# Antibody Fv variants against a Methylobacterium TonB family protein

Target, a TonB family protein from Methylobacterium (possibly a single domain): MRAWLSDLVTRIDAADRAQRGSGTARGGGTVLVHVQIGPDGAVQSAEIEQSSGSPKLDQRALRALQGISPTSAPPPALLSGDGIVDLSIPVELGH

Starting Fv, with heavy (H:) and light (L:) chains each numbered sequentially: VH: EVQLLESGGDLIQPGGSLRLSCAASGVTLSKYSMSWVRQAPGKGLEWVSIIMKSGSKGYADSVKGRFTISRDNSKNTLYLQMHSLRAEDTAVYYCARLPPRPDEDVWGKGTTVTVSS VL: DIVMTQSPSFLSASVGDRVTITCRASQGLILIVAWYQQKPGKAPKLLIQANDKLNSGVPSRFSGSGSGTEFTLTISSLQPEDFATYYCQQEFIRPWTFGQGTKVEIK

Structure prediction before any mutation:
């Protein structure tokens, strides 16, 4: 369970790093993103739940989440009754 | 002044149905994620359901399949439709803006649902 | 579901005391925790959001800290109006879950 969550956070960070050469938004901020992950580990949806106040930072956060490769199958304890892991992820983007 | 006012709580037999309402003033509900939270007598808080500004919905496993959250934007009102009620659903039901926006905390006063034979 | 376990469940303290309440998550990486205060017959009131961000209008004697699995609410100098029940809530993995509560009473 902890390993699966750590892997997810690592994948998000790696996806953000991969986009850095294309123009990193200035200033730090937190974007709250609603993310649903299916039983196959694939991101099924990602949407802004709470904006950072910067459209560039918001878009960077969405691209990071949409760009991760599927995780391993989520642990059963994290699945809701309909087989979805439903997360509110604070994406902290540095300077 | 932001105000949330719940109504529709009642005494009902197991297996019955109720619809709770949460009327909002001073805030446009469609601009925020809104949640229902309940508290059984003498017990702690339990998150029940969310509707996000996108319209996406979430439920606690204990109510999934029995409860439906919805929002009527023209009436600025949040609903919780409850079916197949059980004794364990007995609680005060609050509507709230959850997750909260920075520096804003808005809860209703609650409405009481009692499920007993 | 993520279980949030508060410690202690009950606390007796005097005005002026430093009070610390801990909240431990059953999973190893919880990114977002909030703290609420509730008085009898009232709706909960947000104190701390996003682990350590003091909500507007909340006295500065309240502070939050922690990450991963352990989160702490601290009241630096307890006041008469602070006798209440306190709840932590994880807002990271749905279904969102509250701790069982910590009742703070006057000694």
């Amino acid at each position: 369970m902890r390993a699966w969550l750590s892997d997810l956070v690592t994948r998000i960070d790696a996806a953000d790093r991969a986009q850095r050469g294309s123009g990193t938004a200035r200033g730090g901020g937190t974007v709250l993103v609603h993310v649903q992950i299916g039983p196959d580990g694939a991101v099924q949806s990602a949407e802004i739940e709470q904006s950072s106040g910067s459209p560039k930072l918001d878009q960077r956060a969405l691209r990071a989440l949409q760009g991760i490769s599927p995780t391993s199958a989520p642990p059963p304890a994290l699945l809701s009754g309909d087989g979805i892991v439903d997360l509110s992820i604070p994406v902290e983007l540095g300077h | 002044e932001v105000q949330l006012l719940e109504s529709g709580g009642d005494l009902i037999q197991p297996g019955g149905s109720l619809r709770l309402s949460c009327a909002a003033s001073g805030v446009t509900l469609s601009k925020y994620s809104m949640s229902w939270v309940r508290q059984a007598p003498g017990k702690g808080l339990e998150w029940v359901s969310i509707i996000m500004k996108s319209g996406s919905k979430g439920y606690a496993d204990s109510v999934k399949g029995r409860f439906t959250i919805s929002r009527d934007n023209s009436k600025n009102t949040l609903y919780l439709q409850m079916h197949s009620l059980r004794a364990e659903d007995t609680a005060v039901y609050y509507c709230a803006r959850l997750p909260p926006r920075p520096d804003e905390d808005v809860w209703g006063k609650g409405t009481t649902v009692t499920v007993s034979s | 579901d993520i279980v949030m376990t508060q410690s202690p469940s009950f606390l007796s303290a005097s005005v002026g005391d430093r009070v610390t309440i801990t909240c431990r998550a059953s999973q190893g990486l919880i990114l977002i925790v909030a703290w609420y205060q509730q008085k009898p017959g009232k709706a909960p009131k947000l104190l701390i959001q996003a682990n350590d961000k003091l909500n507007s209008g909340v006295p500065s004697r309240f502070s939050g800290s922690g990450s991963g699995t352990e989160f702490t609410l601290t009241i630096s100098s307890l006041q008469p109006e602070d006798f209440a029940t306190y709840y932590c809530q994880q807002e990271f993995i749905r279904p969102w879950t509250f701790g069982q509560g910590t009742k703070v009473e006057i000694k």

All structures and binding effects here are computed predictions, and none has been tested experimentally.

## Variant 1

The starting design, the first incumbent, receives L:p.Gly28Ser, L:p.Phe92Leu and L:p.Arg94Leu. In CDR-L1, L:Gly28 grazes target Arg2. In CDR-L3, L:Phe92 packs against target Leu5 and Ile89, while L:Arg94 lies against His34 and salt-bridges Glu49 and Asp86. The backbones of these two binder residues hydrogen-bond to those of target Ser88 and Asp86, respectively.

For binding, the combination is predicted to be detrimental, so the incumbent stays. No reliable pose emerges. Losing an aromatic ring and a complementary charge may both matter.

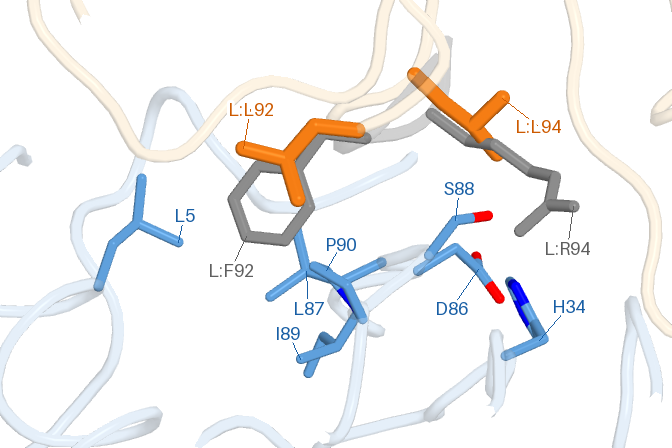
L:p.Phe92Leu and L:p.Arg94Leu near target Leu5, His34, Asp86 and Ile89, with old side chains gray, new ones orange and target residues blue. Here and below, any dashes link polar atoms that lie close in one sampled model; the text follows the consensus of the predictions, so the two can differ.

## Variant 2

H:p.Pro99Phe alters a CDR-H3 residue resting on target Glu49, and L:p.Leu29Met alters one resting on the helical target residue Leu5.

Relative to the incumbent, this variant is predicted to bind worse and is dropped. Its placement is uncertain, leaving no contacts to explain the loss.

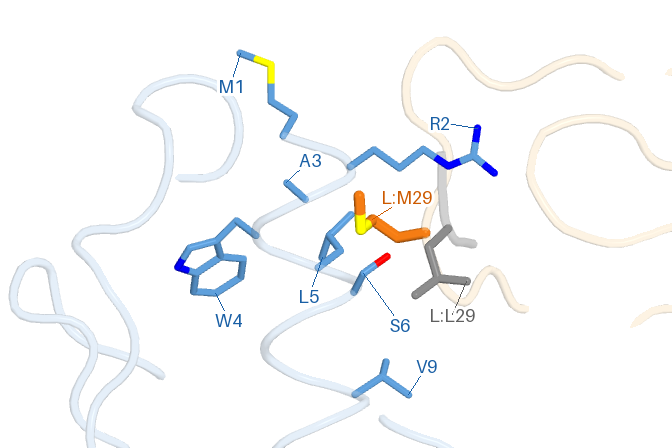
L:p.Leu29Met, overlaid on the incumbent's pose, near target Arg2, Leu5 and Val9.

## Variant 3

This variant combines H:p.Met52Leu, H:p.Pro102Asn and L:p.Ile93Leu. H:Met52 in CDR-H2 meets target His34, H:Pro102 brushes Gln50, and L:Ile93 nestles against Leu5, Leu78 and Leu87.

The changes yield a binder predicted to grip less firmly than the incumbent, and are set aside. Without a dependable pose, the cause remains open.

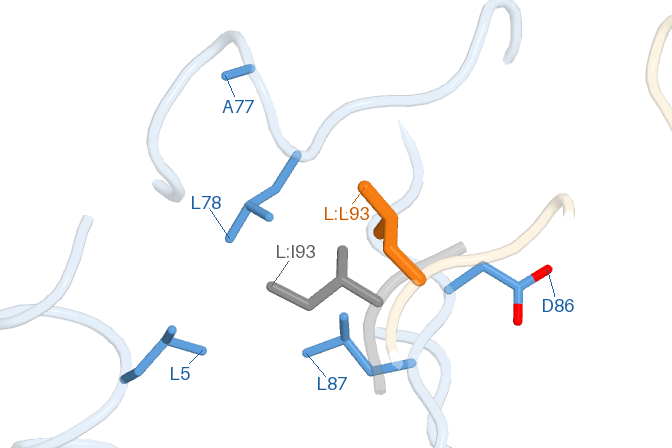
L:p.Ile93Leu among target Leu5, Leu78 and Leu87.

## Variant 4

L:p.Gly28Ala adds a methyl group where the binder skims target Arg2, while L:p.Ile93Phe puts a ring against the target's leucine cluster.

Carrying both, the binder is expected to bind worse than the incumbent, which stays. The complex is poorly defined; either position may lack room for extra bulk.

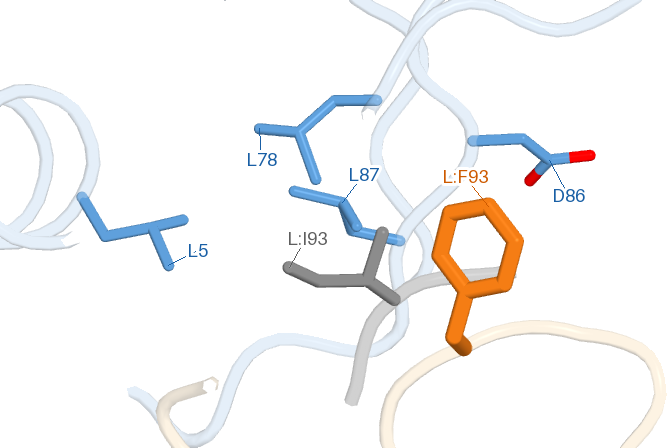
L:p.Ile93Phe beside target Leu5, Leu78 and Leu87.

## Variant 5

L:p.Leu29Ser alone replaces the side chain that packs against target Leu5.

Applied to the incumbent, it disfavors predicted binding and is rejected. No convincing pose results, but a small polar serine plausibly leaves the target's nonpolar helix surface uncovered.

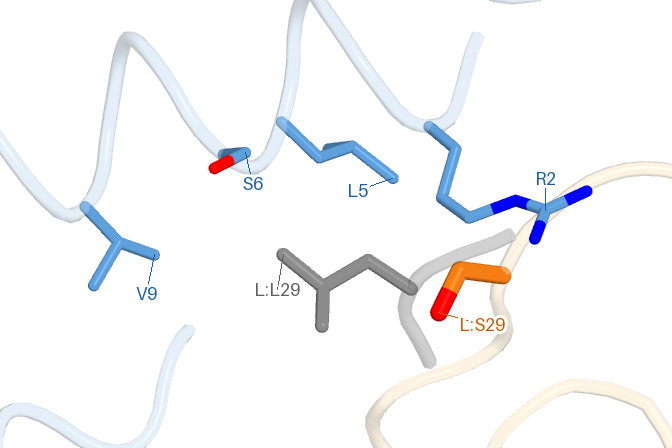
L:p.Leu29Ser facing target Arg2, Leu5, Ser6 and Val9.

## Variant 6

L:p.Gly28Tyr enlarges the residue near target Arg2, and L:p.Phe92Leu removes the ring against Leu5 and Ile89.

Swapped into the incumbent, the pair impairs modeled binding and is discarded. The pose is again unresolved. Both L:p.Phe92Leu variants also replace L:Gly28, so the effects cannot be separated.

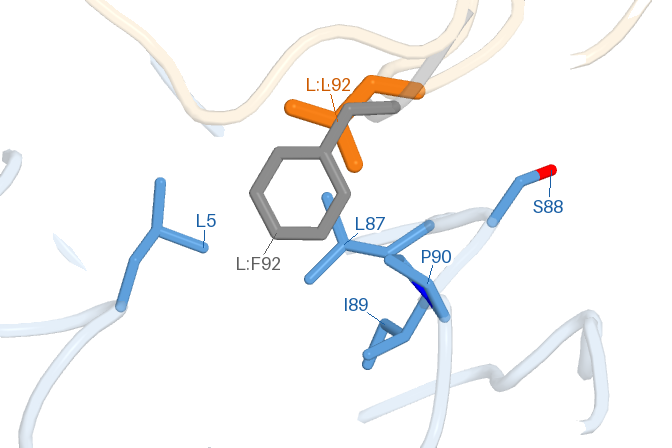
L:p.Phe92Leu near target Leu5, Ser88, Ile89 and Pro90.

## Variant 7

H:p.Pro102Asn is tried alone, at a CDR-H3 position only lightly touching target Gln50.

For binding, the change is predicted to be beneficial, and this variant becomes the incumbent. H:Asn102 makes no lasting target contact, so contacts do not explain the gain; removing proline may let the loop settle differently. Variant 3 presumably suffers from its other changes or their combination.

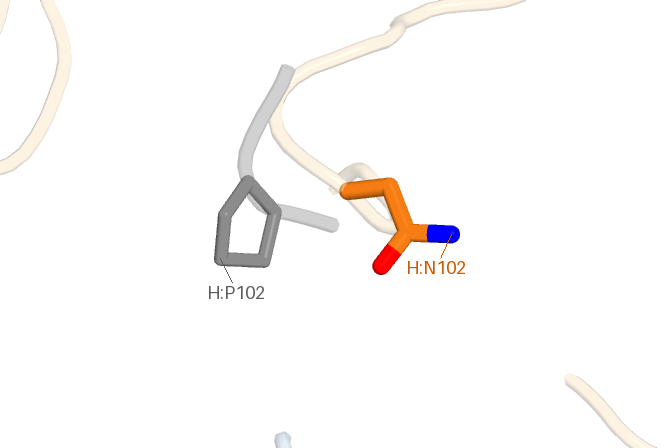
H:p.Pro102Asn, with the old binder overlaid on the new pose and no target residue close enough to draw.

## Variant 8

The changes are H:p.Ser56Arg, L:p.Leu29Gly and L:p.Ile93Leu. H:Ser56 hydrogen-bonds to target Glu47, L:Leu29 covers Leu5, and L:Ile93 contacts Leu78 and Leu87.

Relative to the incumbent, this variant is predicted to bind far worse and is dropped. H:Arg56 bonds to target Gln36 instead of Glu47, and L:Gly29 hardly reaches Leu5. L:Leu93 keeps its partners, but neighboring L:Phe92 loses packing against Ser88 and Ile89. Thinner hydrophobic coverage is a likely contributor, consistent with variant 5.

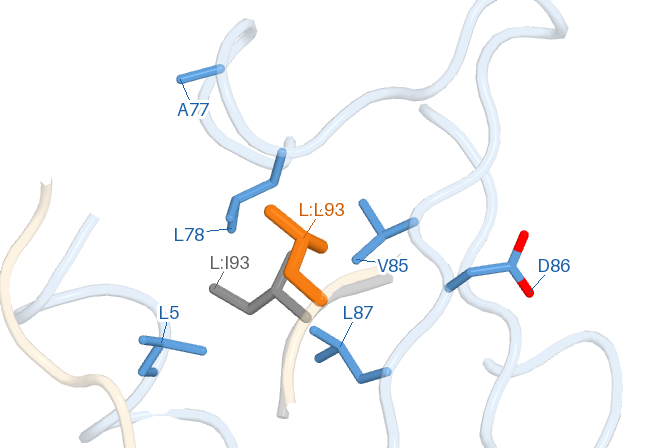
L:p.Ile93Leu near target Leu5, Leu78 and Leu87.

## Variant 9

H:p.Pro100Gly accompanies L:p.Trp96Phe. The backbone of H:Pro100 hydrogen-bonds to target Gln50, while L:Trp96 in CDR-L3 grazes Glu49 and Ser88.

The pair yields a binder predicted to grip much less firmly, so the incumbent stands. No pose is trustworthy. Glycine may loosen CDR-H3, and phenylalanine lacks tryptophan's hydrogen-bond donor.

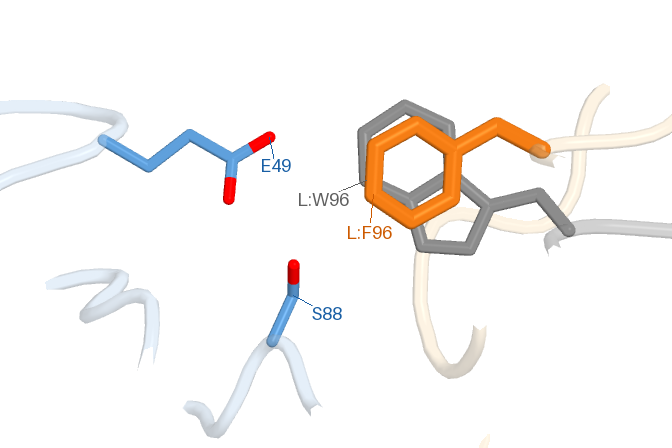
L:p.Trp96Phe beside target Glu49 and Ser88.

## Variant 10

L:p.Gly28Asn and L:p.Arg94Glu come together. L:Gly28 skims target Met1, Arg2 and Leu5. L:Arg94 hydrogen-bonds to His34, salt-bridges Glu49 and Asp86, and pairs with the Asp86 backbone.

Carrying these changes, the binder is expected to bind far worse than the incumbent, which remains. Its placement is unreliable, but a glutamate between target carboxylates would plausibly be repelled.

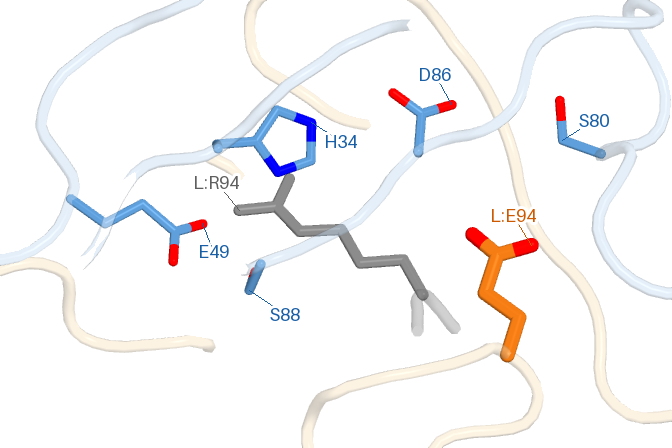
L:p.Arg94Glu among target His34, Glu49 and Asp86.

## Variant 11

L:p.Trp96Phe now stands alone, replacing the indole that lightly touches target Glu49 and Ser88.

Applied to the incumbent, it strongly disfavors predicted binding and is rejected. No clear pose forms. This change could account for variant 9 by itself: despite its faint contacts, the indole may support the surrounding loops or supply a useful polar group.

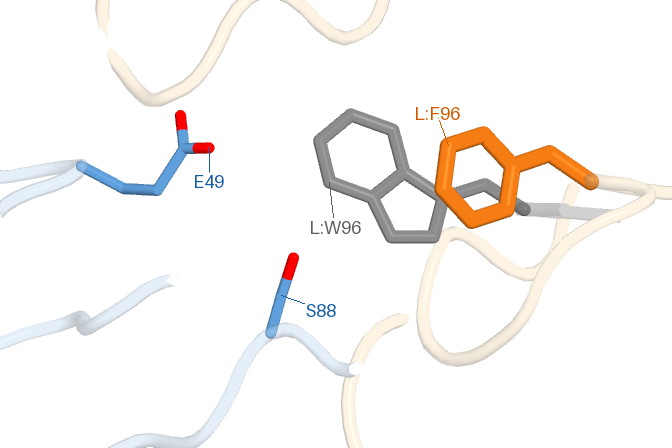
L:p.Trp96Phe alone, next to target Glu49 and Ser88.

## Variant 12

H:p.Met52Leu, H:p.Pro99Gln and H:p.Arg101Leu are combined. H:Met52 lies across target His34, Glu47 and Glu49, H:Pro99 rests on Glu49, and H:Arg101 has no persistent contact.

Swapped into the incumbent, the set greatly boosts modeled binding, and all three are carried forward. H:Leu52 keeps the same partners and H:Gln99 packs against target Gln50. H:Leu101 settles onto Thr30, Val31, Leu32 and Gln50, adding a backbone hydrogen bond to Gln50.

Nearby, H:Pro100 gains target Leu32, while H:Ser33 and H:Ile50 engage Glu49. L:Gln27 leaves Met1, and L:Arg94 loses its Asp86 salt bridge. Burying leucine on the target's strands is an appealing explanation, though no change is isolated.

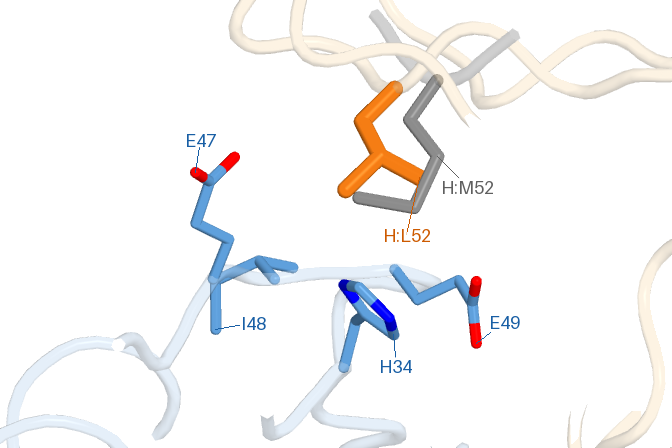
H:p.Met52Leu against target His34, Glu47 and Glu49.

## Variant 13

L:p.Arg94His is paired with L:p.Trp96Tyr. L:Arg94 engages target His34 and Asp86 and salt-bridges Glu49. L:Trp96 now packs against Glu49 and Ser88, hydrogen-bonding to the latter.

For binding, the pair is predicted to be highly detrimental, and the incumbent stays. Both new residues hydrogen-bond to target Glu49 and Ser88, and L:His94 also to His34. However, the salt bridge disappears, and L:Phe92 and H:Ile50 lose packing. Extra hydrogen bonds apparently cannot replace charge and fit.

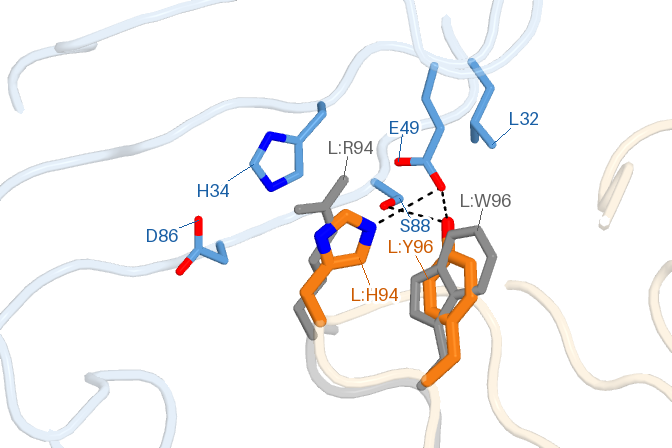
L:p.Arg94His and L:p.Trp96Tyr near target His34, Glu49, Asp86 and Ser88.

## Variant 14

This variant carries H:p.Ser56Thr, H:p.Pro100Arg and L:p.Trp96Phe. The original residues respectively hydrogen-bond to target Glu47, pack against Leu32, and engage Glu49 and Ser88.

Relative to the incumbent, it is predicted to bind worse and is dropped. H:Thr56 adds packing against target Glu47, while H:Arg100 keeps Leu32, salt-bridges Glu49 and bonds to Gln50 through its backbone. L:Phe96 retains only Ser88 packing, and L:Leu31 and L:Phe92 lose contacts. Given variant 11, tryptophan's removal is the leading suspect.

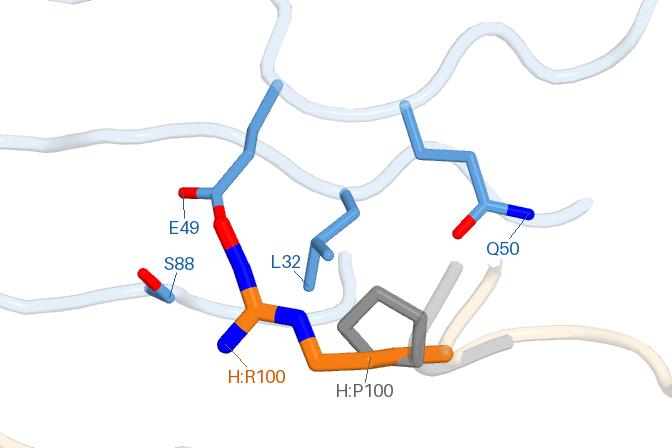
H:p.Pro100Arg near target Leu32, Glu49 and Gln50.

## Variant 15

L:p.Ile30Leu alters a CDR-L1 residue with no sustained target contact.

It yields a binder predicted to grip about as firmly as the incumbent, which is retained. Leucine also stays clear of the target, so this conservative swap presumably leaves the interface undisturbed.

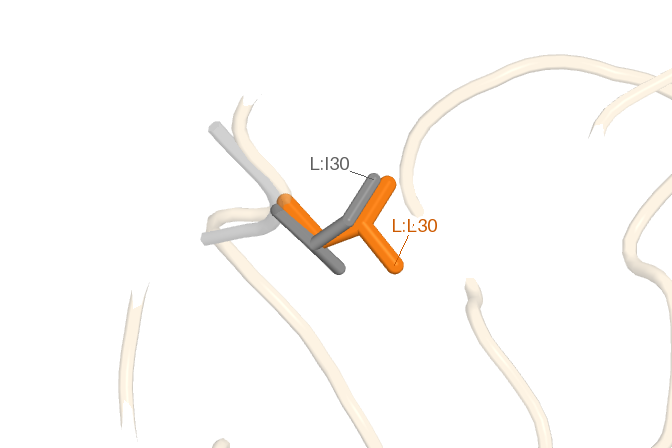
L:p.Ile30Leu, with no target residue near enough to show.

## Variant 16

The changes are H:p.Leu101Pro, L:p.Gly28Arg and L:p.Ile32Leu. H:Leu101 covers target Thr30, Val31, Leu32 and Gln50, L:Gly28 brushes Met1, and L:Ile32 rests on Pro90.

Carrying them, the binder is expected to bind far worse than the incumbent, and they are discarded. H:Pro101 contacts target Ser52 instead, losing the strand packing and backbone bond. L:Arg28 brings positive charge against Arg2, while L:Leu32 touches Ser88 and Pro90. Lost packing and repulsion could both contribute.

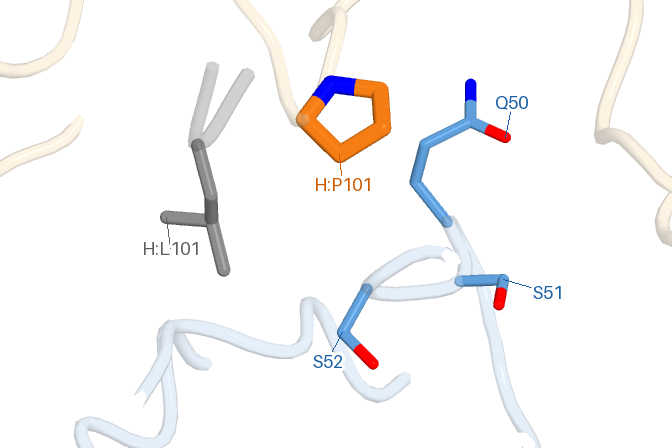
H:p.Leu101Pro near target Gln50, Ser51 and Ser52, with the old binder overlaid on the new pose.

## Variant 17

H:p.Leu101Phe enlarges the residue on the target's Thr30–Leu32 stretch. L:p.Arg94Ser shortens the one reaching His34, Glu49 and Asp86.

Applied to the incumbent, the pair disfavors predicted binding and is rejected. H:Phe101 keeps target Thr30, Leu32 and the Gln50 backbone bond, and gains Pro90, but gives up packing against Val31 and Gln50. L:Ser94 holds only Asp86. Losing the Glu49 salt bridge is a plausible cause, though the ring may also fit less well.

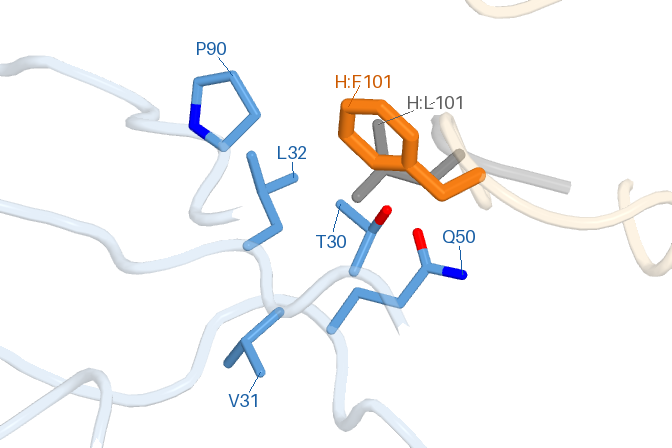
H:p.Leu101Phe against target Thr30, Val31, Leu32, Gln50 and Pro90.

## Variant 18

H:p.Ser56Thr is paired with L:p.Asn51Ala. H:Ser56 hydrogen-bonds to target Glu47, while L:Asn51 in CDR-L2 makes no stable contact.

Swapped into the incumbent, the pair boosts modeled binding and is kept. H:Thr56 preserves the hydrogen bond and adds packing against target Glu47; L:Ala51 stays off the interface. Elsewhere, L:Arg94 bonds to Ser88, H:Ser33 and L:Gln27 gain packing, and L:Phe92 leaves Leu87. Threonine's methyl group may help, but an indirect effect of alanine is also possible.

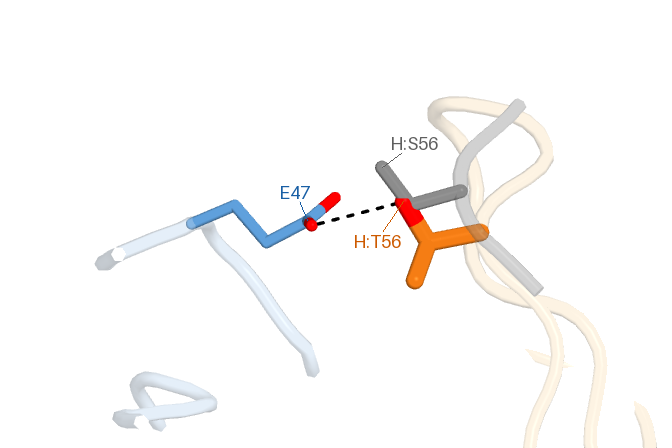
H:p.Ser56Thr beside target Glu47.

## The resulting design

Variant 18 is the best overall, with a confidently modeled interface and far better predicted binding than the start. It carries H:p.Met52Leu, H:p.Ser56Thr, H:p.Pro99Gln, H:p.Arg101Leu, H:p.Pro102Asn and L:p.Asn51Ala.

Final sequence: VH: EVQLLESGGDLIQPGGSLRLSCAASGVTLSKYSMSWVRQAPGKGLEWVSIILKSGTKGYADSVKGRFTISRDNSKNTLYLQMHSLRAEDTAVYYCARLQPLNDEDVWGKGTTVTVSS VL: DIVMTQSPSFLSASVGDRVTITCRASQGLILIVAWYQQKPGKAPKLLIQAADKLNSGVPSRFSGSGSGTEFTLTISSLQPEDFATYYCQQEFIRPWTFGQGTKVEIK

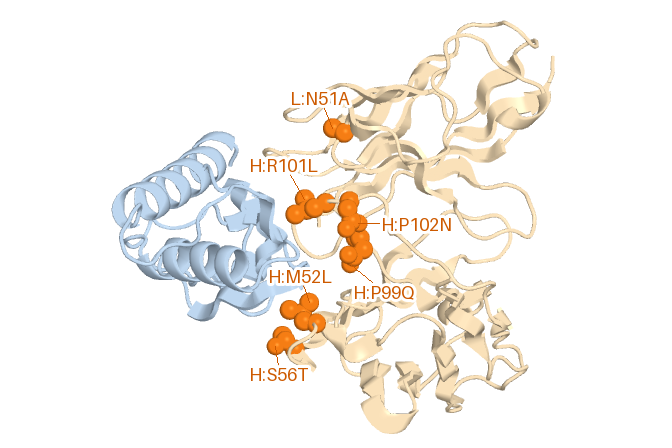
The final complex, with the target pale blue, the binder pale orange and side chains differing from the start as orange spheres.

## What this target wants from a binder

The predictions favor hydrophobic coverage of two regions. L:Leu29, L:Phe92 and L:Ile93 cover the surface formed by target Leu5, Leu78, Leu87 and Ile89, with L:Leu31 and L:Ile32 on Pro90. H:Leu101 and H:Pro100 cover the strand around target Leu32, beside H:Gln99 on Gln50 and the noncontacting H:Asn102.

Around the target's acidic residues, they favor a positive charge at L:Arg94 for Glu49, the indole of L:Trp96 beside Glu49 and Ser88, and small hydroxyl side chains at H:Ser54 and H:Thr56 for Glu47. H:Leu52 packs across this patch, and framework H:Lys64 pairs with Asp82. Backbone bonds to target Gln50, Asp86 and Ser88 appear worth preserving.

Single changes argue most directly against L:p.Trp96Phe and L:p.Leu29Ser. Every variant replacing L:Gly28, L:Phe92, L:Ile93 or L:Arg94 also has worse predicted binding, though always with other changes present. On that weaker evidence, the predictions favor keeping those residues, and avoiding negative charge near target Glu49, positive charge near Arg2 and proline in place of H:Leu101.